# Design review: a minibinder for a ribbon-helix-helix protein

The target was a ribbon-helix-helix (RHH) domain-containing protein, or possibly one domain of it. Its site comprised two helices and the loop and short strand between them.

Target sequence: MPKEAMFTLKLEPELREQFMAEAAAADRPASQIIREFMRDFVRQQRAAREHDEWFRAEVEQAMREADDPSVKRISQEDASAEWRRQRAELVKRAGERTE

Starting binder, 94 residues: SSEEDKIVEELIKLAKKSFAEKGGDPEDLEFIKVVAELIEKVKNPDKKKFLTKAFKHAVLRVIEEGSEISTATLKILKLFESDIVLFREEYFSQ

The predicted pose of the binder on its target:
């Protein structure tokens, strides 16, 4: 097992007292709550970076494809319909997450 | 404002003119304006520069290609909408 490392922060006494009281009320060790937050933060930052790398790669590839004269083309009307369909789907997904 | 903001502003002027001349779908023009607003708010300079370059590429192709659009150009526009919308809501939902 890797050796534990120390992480120290300076807190206002009132905040420390309130946090410790809430942790005790929840019957959870305060350090466990903090470690969960840290793990979630690291996971979220990593996922955001991976998404940004994927997004950039997809857009760069699409720009190269758009310069290719053999690329498939569709009518502006069909493109508008597809774009509108995606917008509706994105709104639905965003609404479902608020639950 | 940044050089990217000036580029985006000029692209919107060109798109408005093109849609007025060709009778394009007003909802598509409104979406282009929304993407421009979201790019303006991007804080990371490298990301903003990249998004502005991609936006310029896509908008100029929409204007140039007229009645038909490559599926690749449409893909760029769809990626903009999904990434900016979901990314912003993901941050705010926490």
């Amino acid at each position: 097992m890797p050796k534990e490392a120390m992480f120290t922060l300076k807190l206002e006494p009132e905040l420390r007292e309130q946090f410790m009281a809430e942790a005790a009320a929840a019957d959870r060790p305060a350090s466990q709550i903090i470690r969960e937050f840290m793990r979630d933060f690291v996971r979220q930052q990593r996922a955001a970076r991976e998404h940004d790398e994927w997004f950039r790669a997809e857009v760069e590839q699409a720009m190269r494809e758009a310069d290719d004269p053999s690329v498939k083309r569709i009518s502006q009307e069909d493109a508008s319909a597809e774009w509108r369909r995606q917008r509706a789907e994105l709104v639905k997904r965003a609404g479902e997450r608020t639950e | 404002s940044s050089e990217e903001d000036k580029i985006v502003e000029e692209l919107i002027k060109l798109a408005k003119k093109s849609f007025a001349e060709k009778g394009g779908d007003p909802e598509d023009l409104e979406f282009i304006k929304v993407v421009a607003e979201l790019i303006e708010k991007v804080k990371n300079p490298d990301k903003k520069k990249f998004l502005t370059k991609a936006f310029k590429h896509a908008v100029l192709r929409v204007i140039e290609e007229g009645s038909e659009i490559s599926t690749a150009t449409l893909k760029i526009l769809k990626l903009f909408e999904s990434d900016i919308v979901l990314f912003r809501e993901e941050y705010f939902s926490q």

All structures and binding effects here were computed rather than measured, and are at best plausible estimates. Each variant carried one or more binder swaps and was compared with the parent sequence, the best design up to that point.

## The target's helices and connecting strand

F80Y added a hydroxyl to a binder ring that rested on target F55. The swap was predicted to be harmful. No reliable binding pose emerged, perhaps because this nonpolar contact could not accommodate a polar group.

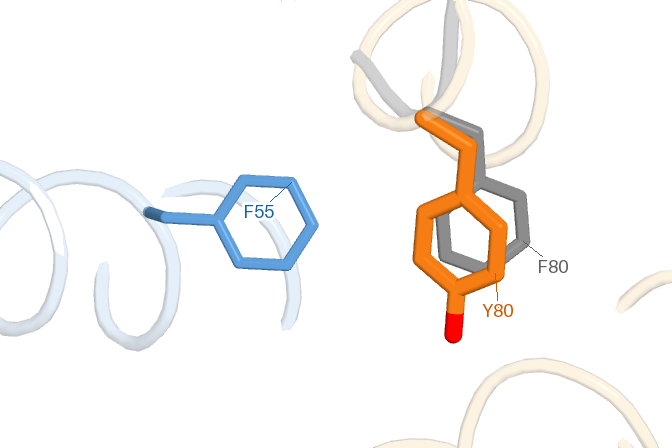
F80Y beside target F55, with the old side chain gray, the new one orange and target residues blue. These views use one predicted model apiece and draw its polar contacts as dashes; only those that persist from model to model count as bonds in the text.

F31M replaced a helix 2 ring lying against target W83 and R87, and was predicted to be harmless. Methionine kept both contacts, suggesting that aromaticity was dispensable here.

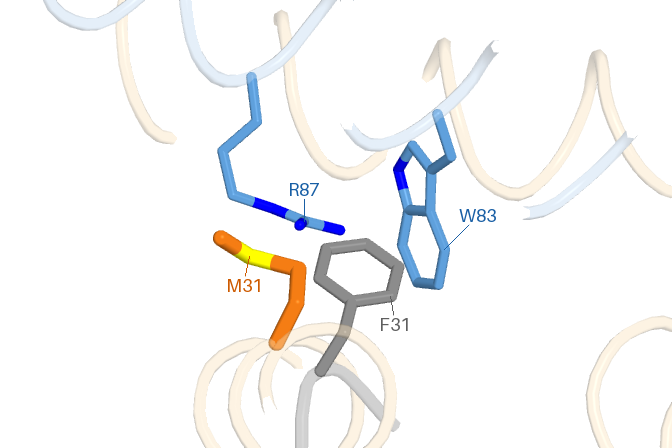
F31M with target W83 and R87.

R61M+E68A removed two charges: binder R61 had engaged target A66 and D67, while E68, on the binder's strand, met target R73 and I74. Predicted binding diminished, and the complex could not be modelled with confidence. Losing the salt bridges to D67 and R73 was a plausible cause, though neither swap was tested alone.

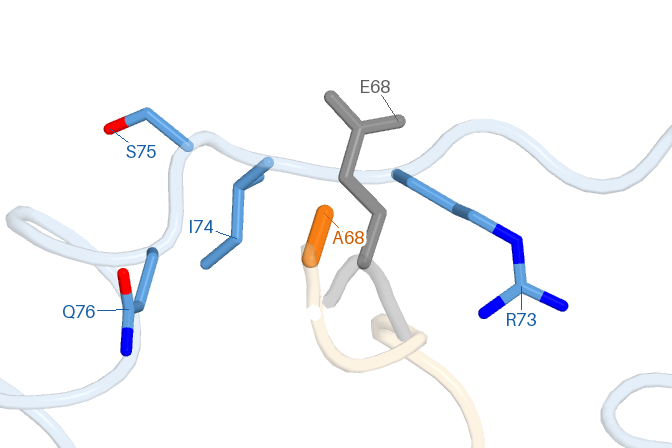
E68A with target R73, I74, S75 and Q76.

K75E+E81I altered helix 4, where K75 paired with target E58 and touched A62, and E81 contacted target W83, R87 and L90. The pair was predicted to be harmless. E75 kept only A62 and I81 only L90, so the lost polar bonds apparently added little or were compensated.

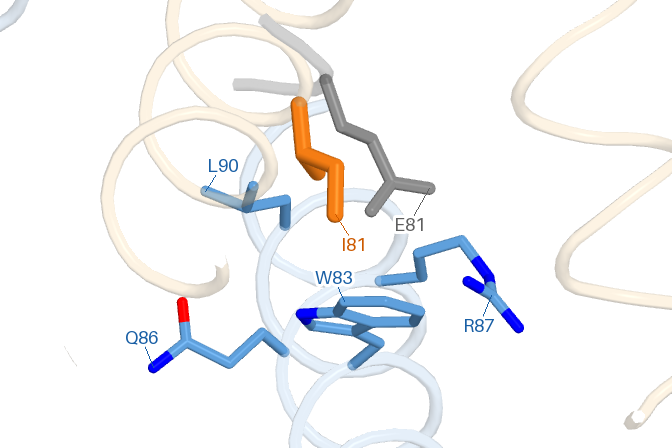
E81I with target W83, Q86, R87 and L90.

In helix 3, K47R+F50V changed a lysine that grazed target D52 and R56 and a ring seated among target F55, R56, V59 and E60. This was predicted to diminish binding. The binder found no dependable placement, possibly because valine was too small for the ring's seat, although the arginine may have contributed.

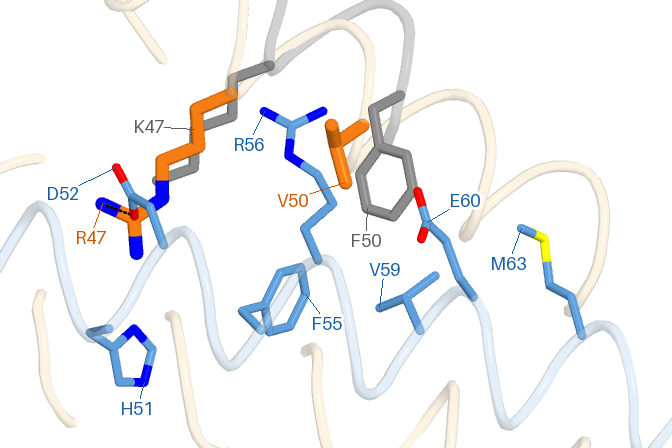
K47R+F50V with target D52, F55, R56, V59 and E60.

D28F put a ring in helix 2, where aspartate had hydrogen-bonded to target S80 and touched W83. It was predicted to boost binding greatly, and the variant became the parent sequence. F28 lay against target Q76 and A79 and held S80 through a backbone hydrogen bond, while binder F19 and D25 also reached Q76. Covering this patch probably outweighed the losses, which included the salt bridge from binder D25 to target R84.

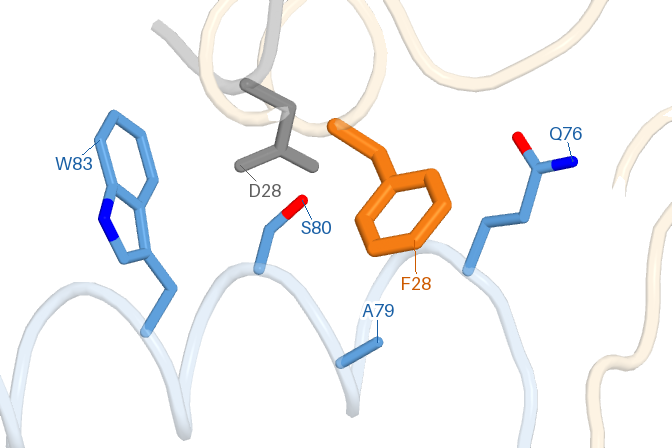
D28F with target Q76, A79, S80 and W83.

## The target's H51 to R73 stretch

E65R reversed the charge of a binder glutamate paired with target R73. Predicted binding held steady. Arginine bonded to target D67 and the A66 backbone, which may have offset its closeness to the positive R73.

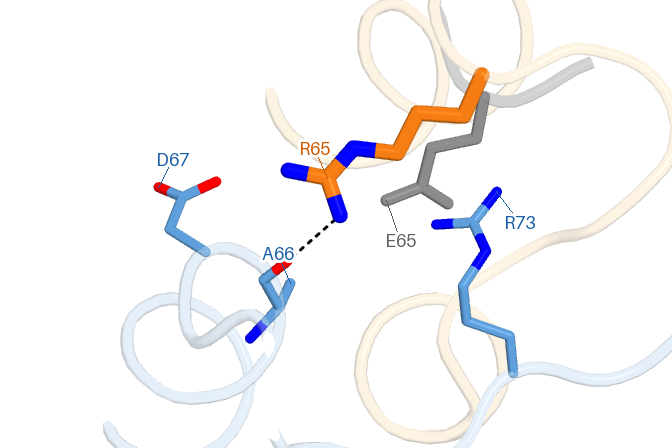
E65R with target A66, D67 and R73.

H57N+D83P replaced a histidine that touched target M63 and hydrogen-bonded to D67, and an aspartate that touched target F55 and hydrogen-bonded to H51. The combination was predicted to be harmful. N57 retained only M63, and P83 made no lasting contact. Either lost bond, or proline's disruption of helix 4, could have been responsible.

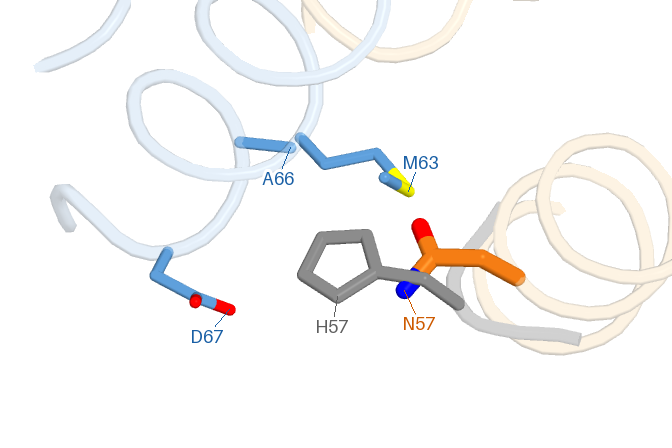
H57N with target M63, A66 and D67.

R88S shortened a helix 5 residue that had no stable partner on the target, and was predicted to be harmless. Serine found no partner either, consistent with a position outside the main interface.

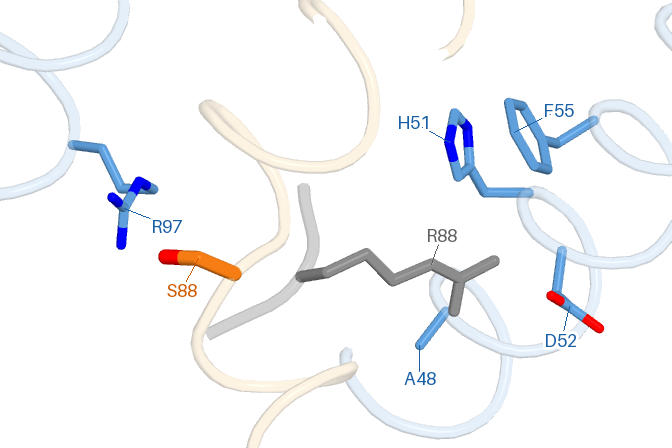
R88S with target A48, H51, D52, F55 and R97.

K47E reversed the binder charge at the fringe of target D52 and R56. The predicted effect was neutral, and glutamate only brushed R56. This tolerance made F50V the likelier source of harm in K47R+F50V.

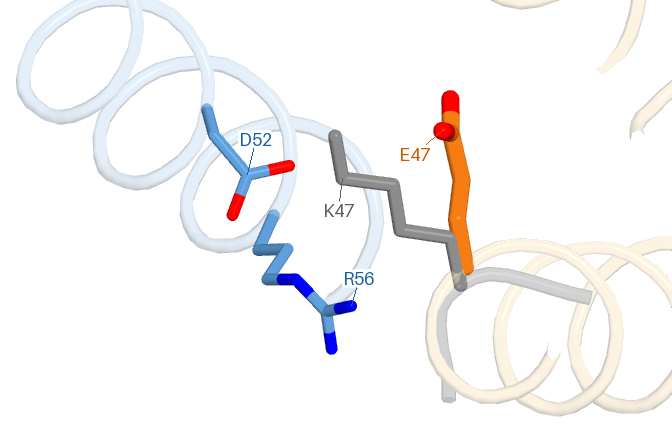
K47E with target D52 and R56.

## The W83 helix and the rim near H51

F31L exchanged a binder ring that now touched only target W83. It was predicted to leave binding much the same. Leucine reached target S80 and W83 and, like methionine, seemed an adequate hydrophobic substitute.

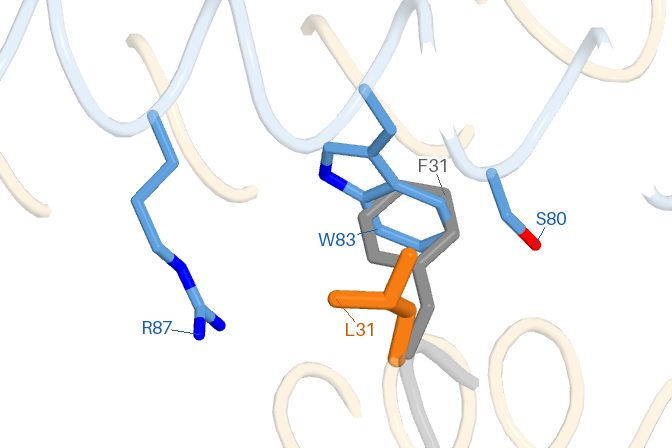
F31L with target S80, W83 and R87.

F87R+R88P changed a binder loop residue resting on target H51 and its unengaged neighbor. The pair was predicted to be helpful, and both swaps entered the parent sequence. Binder R87 stayed against H51, hydrogen-bonded to it and formed a salt bridge with target D52, while P88 skimmed target R97. The new polar bonds offered one explanation and stiffening by proline another; neither swap was isolated.

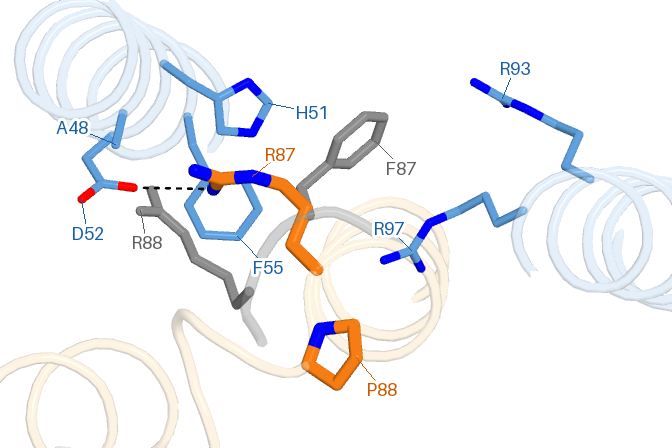
F87R+R88P with target H51, D52, R93 and R97.

K75A+E89D shortened two binder residues that formed salt bridges with target E58 and R97, respectively. Binding was predicted to diminish sharply. Neither replacement held a contact, and binder D25 lost its grip on target Q76. Since K75E+E81I had given up the E58 bridge harmlessly, that loss alone seemed insufficient; the R97 bridge, alanine's small size or the combination may have mattered.

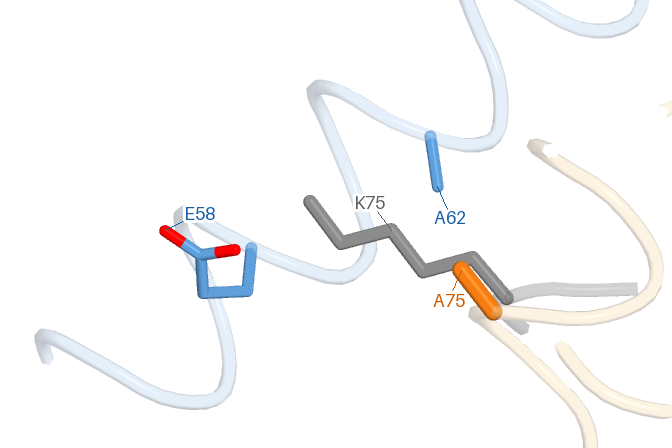
K75A with target E58 and A62.

## The strand edges and flanking hydrophobic patches

E65Y replaced the binder glutamate paired with target R73 and was predicted to be harmless. Tyrosine leaned on R73 and bonded to the target A66 backbone as binder R61 lost its own bond there, apparently an even trade.

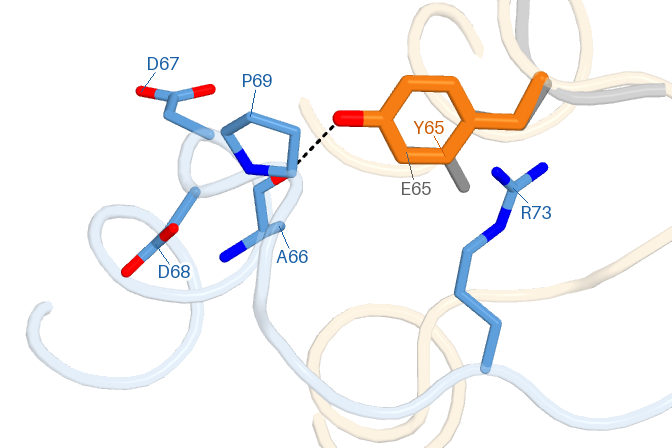
E65Y with target A66, D67 and R73.

F50R+L86D placed charges where binder F50 had covered target F55, R56, V59 and E60, and binder L86 had met target L90, R93 and R97. The variant was predicted to be very harmful and yielded no trustworthy pose. Burying charge in either largely nonpolar contact was probably costly.

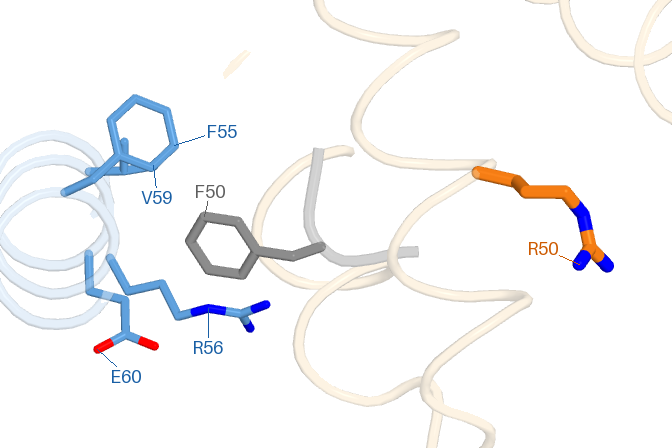
F50R laid onto the parent sequence's pose, with target F55, R56, V59 and E60.

S67G removed the side chain of a binder loop residue whose backbone bonded to that of target Q76. No appreciable change in binding was predicted. Glycine preserved the bond, which presumably needed no side chain.

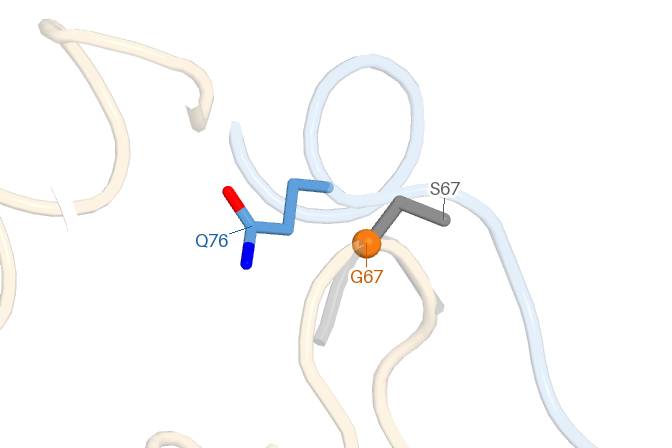
S67G with target Q76.

D46S+S82A altered an aspartate paired with target R56 and a serine touching target L90. Together they were predicted to be harmless. S46 hydrogen-bonded to R56 and A82 still met L90, so keeping both partners appeared to suffice.

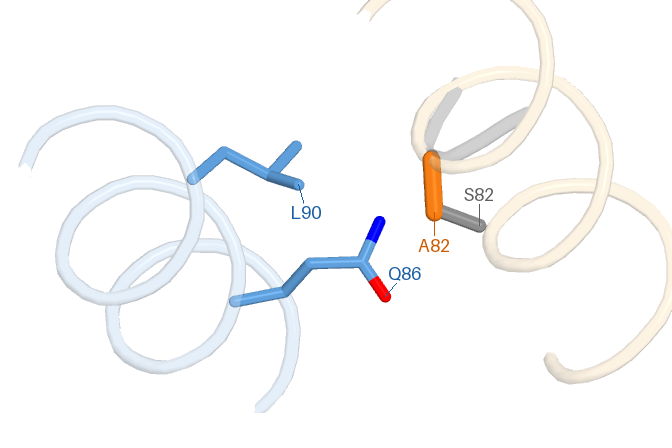
S82A with target Q86 and L90.

## The whole interface

The best design carried D28F+F87R+R88P and was predicted to bind far better than the start. None of the neutral swaps was carried forward.

Final sequence: SSEEDKIVEELIKLAKKSFAEKGGDPEFLEFIKVVAELIEKVKNPDKKKFLTKAFKHAVLRVIEEGSEISTATLKILKLFESDIVLRPEEYFSQ

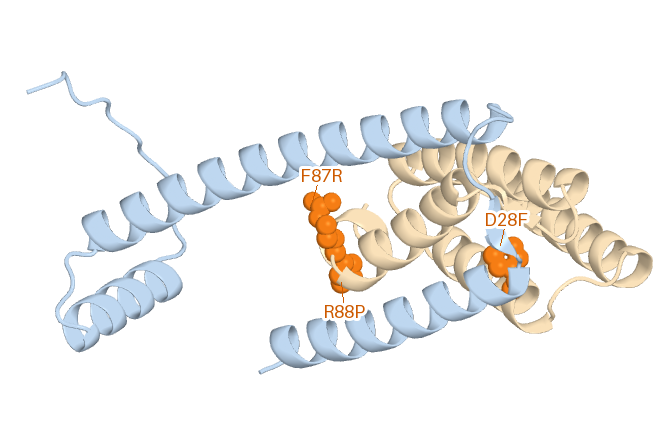
The final complex, with the target pale blue, the binder pale orange and side chains that differ from the start as orange spheres.

The predictions favored phenylalanine at binder position 28, covering target Q76 and A79, and at positions 50 and 80, against target F55 and V59. They also favored binder R87 with P88 near target H51 and D52. Paired swaps gave less direct support for keeping binder H57 and R61 near target A66 and D67, E68 at target R73, D83 at target H51, L86 on target L90, and long side chains at positions 75 and 89. Binder I69 and T71 made backbone bonds to target I74 and K72 but were never varied.

Binder position 31 accepted each hydrophobic residue tried, and positions 46, 47, 65, 67, 81 and 82 showed some latitude. The predictions argued against a ring hydroxyl at 80 and, on paired evidence, against a small or charged residue at 50, proline at 83 and aspartate at 86. Overall, they favored a binder that covered both target helices with large nonpolar side chains and placed complementary polar groups around the edges.